User: My target is a DUF4440 domain-containing protein from Nocardia, and my binder is an antibody Fv. What is the site like?

Target: MPDTWSDPLDPVTEIEKAHALLATWLGSEAPRQIFDEFARTLHVAFTMVTIDGTTVDRAELLEGLPAARNSRPGLVIEISQARILVGTAELVVVRFLERHRLADAHTDRSVTAVLSVDEVRGFSWRALQETAVAD

Starting Fv: VH: EVQLVESGGGLVQPGGSLRLSCAASGFRFRLKAIHWVRQAPGKGLEWVGALVFLLPPLYNSNLKSRFTISRDTSKNTVYLQMNSLRAEDTAVYYCARDEYIDDTNVMAYWGQGTLVTVSS VL: DIQMTQSPSSLSASVGDRVTITCRASESVSNELSWYQQKPGKAPKLLIYNADSLYSGVPSRFSGSGSGTDFTLTISSLQPEDFATYYCKQHGSTPITFGQGTKVEIK

Predicted structure:
Amino acid sequence: MPDTWSDPLDPVTEIEKAHALLATWLGSEAPRQIFDEFARTLHVAFTMVTIDGTTVDRAELLEGLPAARNSRPGLVIEISQARILVGTAELVVVRFLERHRLADAHTDRSVTAVLSVDEVRGFSWRALQETAVAD
Amino acid sequence: EVQLVESGGGLVQPGGSLRLSCAASGFRFRLKAIHWVRQAPGKGLEWVGALVFLLPPLYNSNLKSRFTISRDTSKNTVYLQMNSLRAEDTAVYYCARDEYIDDTNVMAYWGQGTLVTVSS
Amino acid sequence: DIQMTQSPSSLSASVGDRVTITCRASESVSNELSWYQQKPGKAPKLLIYNADSLYSGVPSRFSGSGSGTDFTLTISSLQPEDFATYYCKQHGSTPITFGQGTKVEIK
């Protein structure tokens, strides 16, 4: 039995958590547990569209992410400007800014994401689309 | 079977440009990291850069300004564009693919290399 | 950049000899260290990964040890096909860097 229970679900907390896991995987010699925790955030039917228009599904993402482990040592991913566009009992649509910061440089992308809601397990990532943000 | 075949090497004048190709087969091309590694005659190995899944190319900062790595997924090919070539760029250029094993990435698969000679 | 320094730069040995090659990193690379063998005119061949793990198909006379900054490749009983140049490589940080190589020659 867990000793604590979370207060109501917060999609911004989930977005920050998932990106912290991703930043740890990409930015360090992260243990396999980080990969497994990230994989558990993804809905079985997850897909994404990258900034170059490529569609990637859950299987492809998880098969390819091992190759990216520690490919950006010291990477920090910062989430800002999160807005809930739609919230229902079954899903949440969120818009946010995702900043990848490495040393003195950064790149930004605007993200629209769909999170599935499960009252027991919380959120899972159902879909997302990224758009590059010019300086 | 995993194969990597480099091409595009040859003789080029200083200041010239050359594009090398690495044709890949036997695996899902875009899901793996592909590296360029070079070796000057009689010298050791030097990492040039890599394409990594869903991320911008990585470069050896000592070489980045003159070299660009790109890919054509429809042809399962990685490119190394080399500009403003100098004599010290004379080398065999290898492409290599990572294998992820026991929580690490290692260059397990190598092509046979292509020779670039920069000389008048 | 993490510099990888191998010792010795070259050595001469006889078939049957035990050969030890060391690799020192300028800062910790944890266990993100691999060893490669290269024969003239050929691409490098992976021998050891994670500092001490034998890659599939590599003879058991090869072994690796170490962690952090100091690493060793050992060939327990040198064979004729082992005369080659050996490189260590770190991938704990970018750029990926190789040692300068150790040439193992027949005595």
């Amino acid at each position: 039995m867990p000793d604590t229970w979370s207060d109501p679900l917060d999609p911004v907390t989930e977005i920050e958590k998932a990106h912290a896991l991703l930043a740890t995987w990409l930015g360090s010699e992260a243990p396999r547990q980080i990969f497994d925790e990230f994989a558990r955030t993804l809905h079985v039917a997850f897909t994404m569209v990258t900034i170059d228009g490529t569609t990637v599904d859950r299987a492809e993402l998880l098969e390819g992410l091992p190759a990216a482990r520690n490919s950006r040592p010291g990477l920090v991913i910062e989430i800002s400007q999160a807005r809930i566009l739609v919230g229902t009992a079954e899903l949440v649509v969120v818009r946010f800014l995702e900043r990848h910061r490495l040393a003195d440089a950064h790149t930004d992308r605007s993200v629209t994401a769909v999170l599935s809601v499960d009252e027991v397990r919380g959120f899972s990532w159902r879909a997302l689309q990224e758009t590059a943000v010019a300086d | 079977e995993v194969q990597l075949v480099e091409s595009g090497g040859g003789l080029v004048q200083p200041g010239g440009s050359l594009r090398l190709s690495c044709a890949a087969s036997g695996f899902r091309f875009r899901l793996k990291a592909i590296h360029w590694v070079r070796q000057a005659p009689g010298k050791g190995l030097e990492w040039v850069g890599a394409l990594v899944f869903l991320l911008p190319p990585l470069y050896n900062s000592n070489l980045k300004s003159r070299f660009t790595i790109s890919r054509d997924t429809s042809k399962n090919t990685v490119y190394l564009q080399m500009n403003s070539l100098r004599a010290e760029d004379t080398a065999v250029y290898y492409c290599a693919r990572d294998e992820y094993i026991d929580d690490t990435n290692v260059m397990a698969y190598w092509g046979q290399g292509t020779l670039v000679t920069v000389s008048s | 950049d993490i510099q990888m320094t191998q010792s010795p730069s070259s050595l001469s040995a006889s078939v049957g000899d035990r050969v030890t090659i060391t690799c020192r990193a300028s800062e910790s690379v944890s266990n993100e260290l691999s060893w490669y063998q290269q024969k003239p005119g050929k691409a490098p061949k992976l021998l050891i990964y994670n500092a001490d793990s034998l890659y599939s198909g590599v003879p058991s006379r090869f072994s690796g040890s170490g962690s952090g900054t100091d690493f060793t490749l050992t060939i327990s009983s040198l064979q004729p096909e082992d005369f080659a140049t050996y490189y260590c490589k770190q991938h704990g940080s970018t750029p990926i860097t190789f040692g300068q190589g150790t040439k193992v020659e027949i005595k």

Model: It centres on target residues 60–73, a helix and loop, flanked by residues around Glu29 and Val56. All structures and binding effects here are computed estimates, presumably reasonable but unmeasured. H: and L: mark the antibody's heavy and light chains, each numbered sequentially; unprefixed residues are the target's.

User: Does H:p.Leu55Pro + L:p.His91Met raise, lower, or preserve binding?

Model: It sharply lowers predicted binding. H:Leu55 rests against Leu26 and Arg72, whereas proline only grazes Arg72, and H:Val52 loses its packing too. Methionine drops L:His91's faint contact with Asn70. Proline may distort CDR-H2. The start remains the incumbent, the best design so far, on which each new design builds.

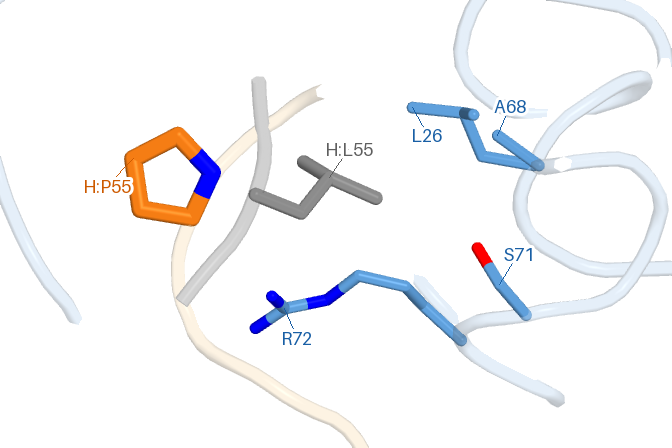
H:p.Leu55Pro is shown near Leu26 and Arg72, with the old side chain gray, the new orange and target residues blue. Here and below, any dashes link polar atoms that lie close in one sampled model; the description keeps to bonds found in a majority of the models.

User: Quick question: does H:p.Leu31Phe + H:p.Asn105Leu bind better?

Model: No, it is predicted to bind far worse. H:Leu31 lies against Glu63 and Gly64, and H:Asn105 hydrogen-bonds to Pro66's backbone. Phenylalanine may crowd the helix, and leucine's side chain cannot hydrogen-bond, but the variant has no reliable placement to inspect.

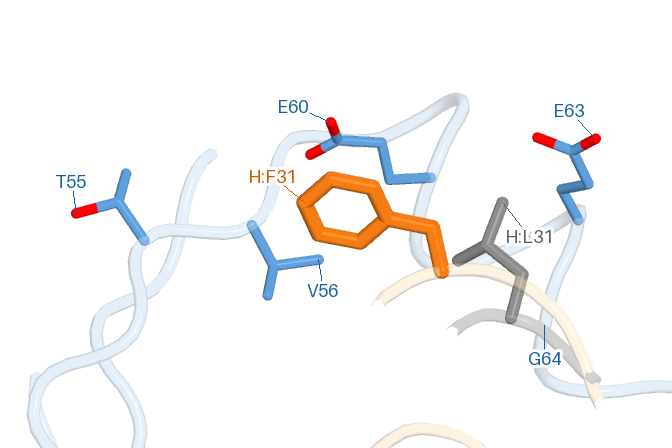
H:p.Leu31Phe is shown with Glu60, Glu63 and Gly64.

User: For H:p.Phe53Tyr + H:p.Asn105Gly + L:p.Thr94Gly, which way does binding move?

Model: Steeply downward in the prediction. Originally, H:Phe53 covers Leu61 and Gly64, H:Asn105 bonds to Pro66, and L:Thr94 meets Pro73. The new arrangement is uncertain; burying a hydroxyl or removing side chains could each hurt.

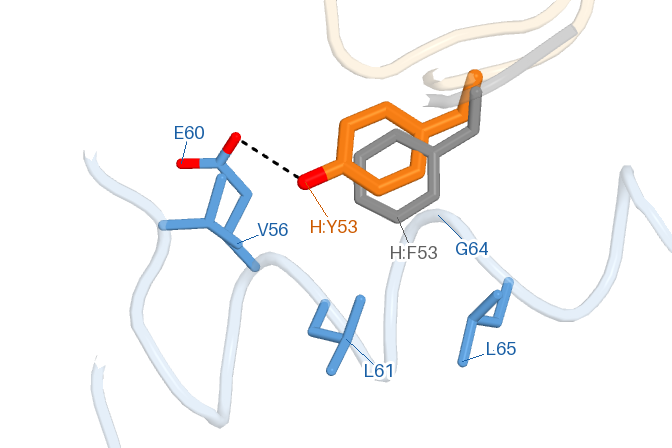
H:p.Phe53Tyr is shown with Leu61, Gly64 and Leu65.

User: Does H:p.Phe53Lys + H:p.Leu54Gln raise, lower, or preserve binding?

Model: It greatly lowers expected binding. No trustworthy docking emerges. The original CDR-H2 residues cover Val56, Leu61 and Gly64, a nonpolar patch that probably cannot repay stripping water from charged or polar replacements.

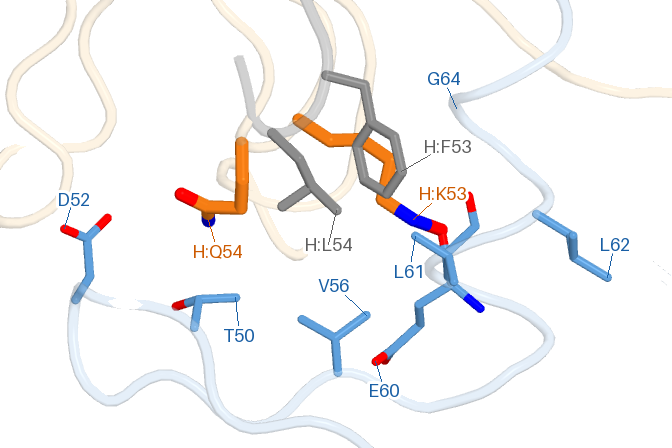
H:p.Phe53Lys + H:p.Leu54Gln is shown with Val56, Leu61 and Gly64.

User: Does L:p.Gly92Leu + L:p.Thr94Ile bind better?

Model: Yes, predicted binding goes up. In CDR-L3, L:Leu92 keeps glycine's backbone hydrogen bond to Asn70 and adds packing against Glu29. L:Ile94 meets Pro73 as threonine does, perhaps suiting that nonpolar ring better. Both substitutions enter the incumbent.

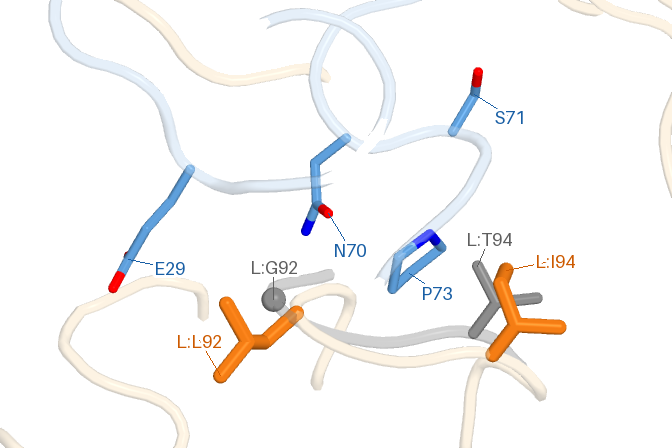
L:p.Gly92Leu + L:p.Thr94Ile is shown with Glu29, Asn70 and Pro73.

User: Which direction does binding take with H:p.Phe29Leu + H:p.Lys32Arg?

Model: Upward: modelled binding improves. In CDR-H1, H:Lys32 merely brushes Ala67, while arginine forms a salt bridge with Glu63. That plausibly explains the gain, although H:29, without lasting target contact either way, could influence loop shape. Both carry forward.

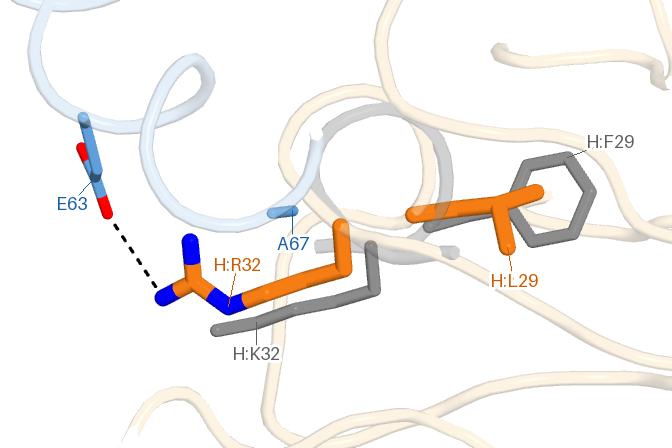
H:p.Phe29Leu + H:p.Lys32Arg is shown with Glu63 and Ala67.

User: Does H:p.Ala33Leu + H:p.Leu54Ile + H:p.Leu58Ala raise, lower, or preserve binding?

Model: It lowers predicted binding substantially. H:Leu33 engages Ala67 more fully than alanine, and H:Ile54 adds Thr50 to the Val56 contact. However, H:58 and H:Leu55 stop packing against Arg72, and H:Asn105 loses Ala67. Those losses may outweigh the gains. The incumbent stays.

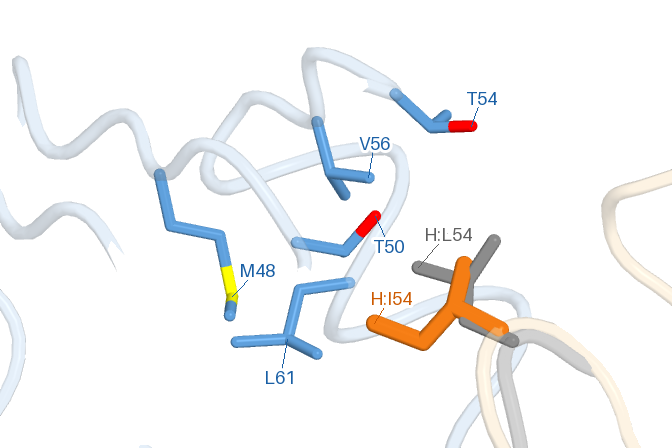
H:p.Leu54Ile is shown with Thr50 and Val56.

User: Does H:p.Phe53Thr + L:p.His91Ser improve binding?

Model: No, computed binding is far worse. The incumbent's H:Phe53 spans Leu61, Gly64 and Leu65, while L:His91 hardly reaches Asn70. Losing the phenyl ring seems the likelier cause, but this design cannot be positioned confidently.

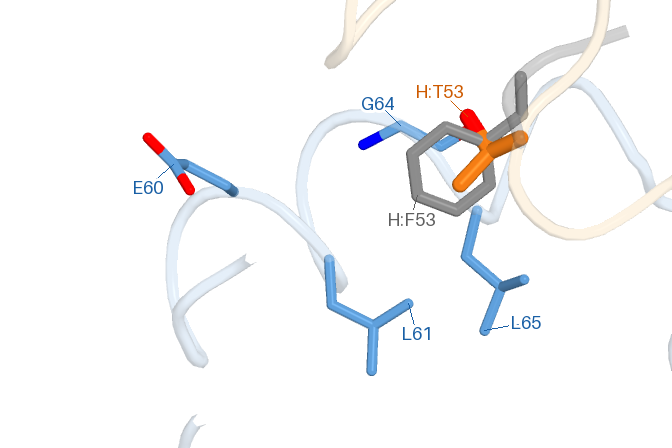
H:p.Phe53Thr is shown with Leu61, Gly64 and Leu65.

User: For H:p.Leu58Pro + L:p.Ser30Arg + L:p.His91Gln, which way does binding move?

Model: Downward: predicted binding deteriorates severely. Proline gives up H:Leu58's packing against Arg72. Arginine loses L:Ser30's hydrogen bond to Glu29 and forms no salt bridge despite its complementary charge. L:91 still just skims Asn70, so the other substitutions are likelier causes.

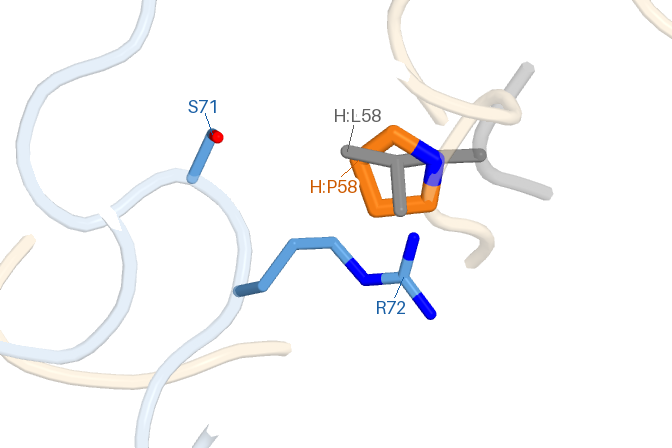
H:p.Leu58Pro is shown with Ser71 and Arg72.

User: Does H:p.Tyr100Phe + H:p.Asp103Tyr + L:p.Leu92Asn raise, lower, or preserve binding?

Model: It sharply lowers modelled binding. In CDR-H3, H:100 trades Arg69 for Trp25, and H:103 exchanges its backbone hydrogen bond to Arg69 for contacts with Arg32 and Asp36. L:Asn92 adds a hydrogen bond to Glu29, while H:Leu31 loses Glu63. Releasing Arg69 may matter, though the contacts don't clearly explain so large a drop.

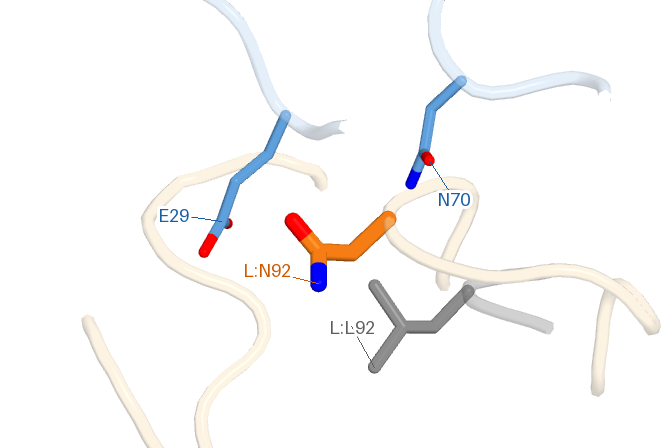
L:p.Leu92Asn is shown with Glu29 and Asn70.

User: Does H:p.Asp98Thr + H:p.Asp103Asn + H:p.Ala108Val bind better?

Model: Yes, expected binding rises. H:Asn103 retains the backbone bond to Arg69, nestles against Arg32 and Arg69, and hydrogen-bonds to Ala30's backbone, plausibly because its amide can donate where aspartate cannot. H:Tyr100 swaps Arg69 packing for a hydrogen bond to Arg32. H:98 and H:108 make no persistent target contact before or after, but could contribute indirectly. All three substitutions join the incumbent.

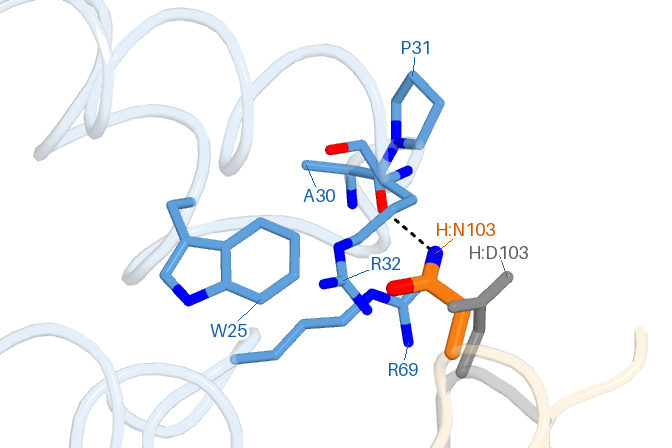
H:p.Asp103Asn is shown with Ala30, Arg32 and Arg69.

User: Which direction does binding take with H:p.Asn103Gly + L:p.Tyr55Phe + L:p.Leu92Gly?

Model: Downward: predicted binding weakens. H:Gly103 keeps only the backbone bond to Arg69, and L:Gly92 reduces leucine's Glu29 packing and Asn70 bond to glancing contacts. L:55 has no stable contact either way. The missing side chains probably account for the decline.

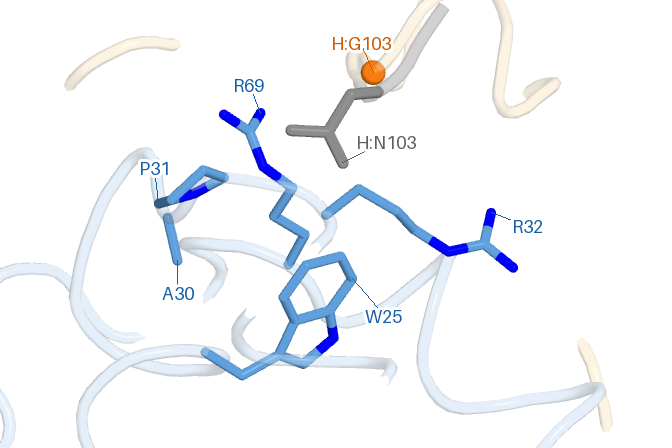
H:p.Asn103Gly is shown with Ala30, Arg32 and Arg69.

User: Does H:p.Leu58Gln + H:p.Asn103Gln raise, lower, or preserve binding?

Model: It lowers computed binding. H:Gln58 gains a hydrogen bond to Arg72 but loses Ser71. The longer H:Gln103 bonds to Arg32's backbone instead of Ala30's. H:Phe53 also loses Leu65, and H:Leu54 loses Val56, suggesting a poorer fit over the nonpolar patch.

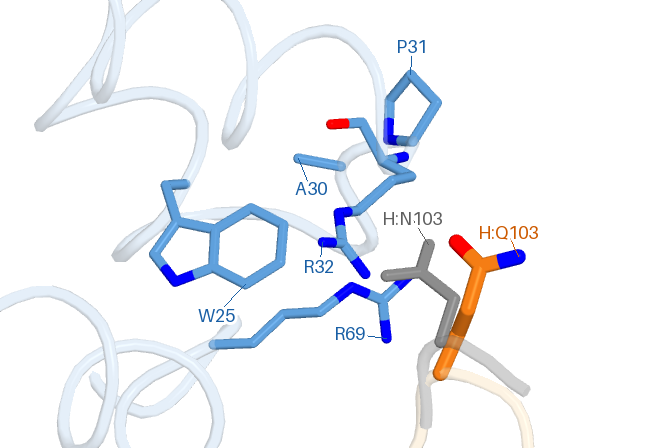
H:p.Asn103Gln is shown with Ala30, Arg32 and Arg69.

User: Does H:p.Asn103Asp + L:p.Leu92Gly bind better?

Model: No, it is predicted to bind worse. Restoring these starting residues removes the hydrogen bonds to Ala30 and Asn70 and their packing against Glu29, Arg32 and Arg69. Since H:Thr98 and H:Val108 remain, the reverted pair appears to matter, though their separate shares are unknown.

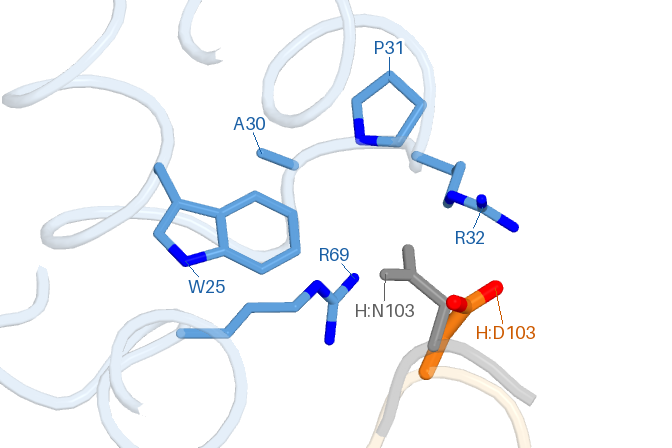
H:p.Asn103Asp is shown with Ala30, Arg32 and Arg69.

User: Which design is best overall?

Model: The incumbent, carrying H:p.Phe29Leu + H:p.Lys32Arg + H:p.Asp98Thr + H:p.Asp103Asn + H:p.Ala108Val + L:p.Gly92Leu + L:p.Thr94Ile. Its predicted binding is far better than the start's, with a confidently modelled interface.

Final Fv: VH: EVQLVESGGGLVQPGGSLRLSCAASGFRLRLRAIHWVRQAPGKGLEWVGALVFLLPPLYNSNLKSRFTISRDTSKNTVYLQMNSLRAEDTAVYYCARTEYIDNTNVMVYWGQGTLVTVSS VL: DIQMTQSPSSLSASVGDRVTITCRASESVSNELSWYQQKPGKAPKLLIYNADSLYSGVPSRFSGSGSGTDFTLTISSLQPEDFATYYCKQHLSIPITFGQGTKVEIK

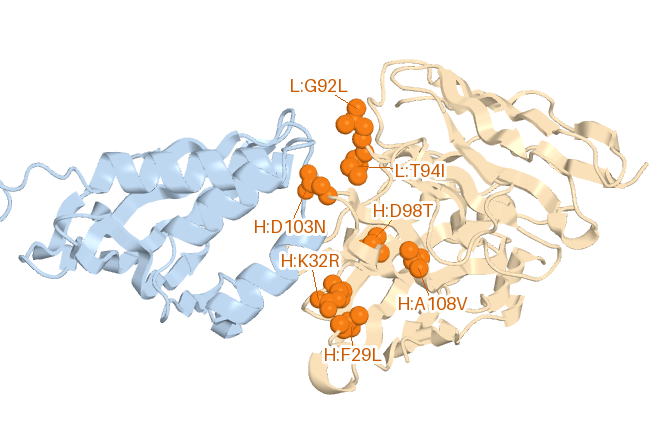
The final complex shows the target in pale blue, the binder in pale orange and substituted side chains as orange spheres.

User: What does this target want from a binder?

Model: Substitutions always come in groups here, so individual preferences are inferences. The predictions favor arginines at H:28, H:30 and H:32 facing acidic Glu60 and Glu63, with leucine at H:31 alongside. They favor a hydrophobic CDR-H2: H:Phe53 over Leu61, Gly64 and Leu65, H:Leu54 on Val56, and H:Leu55 and H:Leu58 along Arg72.

Short amides at H:103 and H:105 appear to suit the backbone of Ala30 and Pro66, with H:Tyr100 bonding to Arg32. In the light chain, the favored design sets L:Ser30 and L:Leu92 against Glu29, acidic L:Glu32 against Arg69, and nonpolar L:Ile94 against Pro73.

The predictions argue against polar replacements for H:Phe53, new prolines in CDR-H2, and trimming contact residues to glycine or alanine. They also discourage adding hydrogen bonds at the expense of existing packing.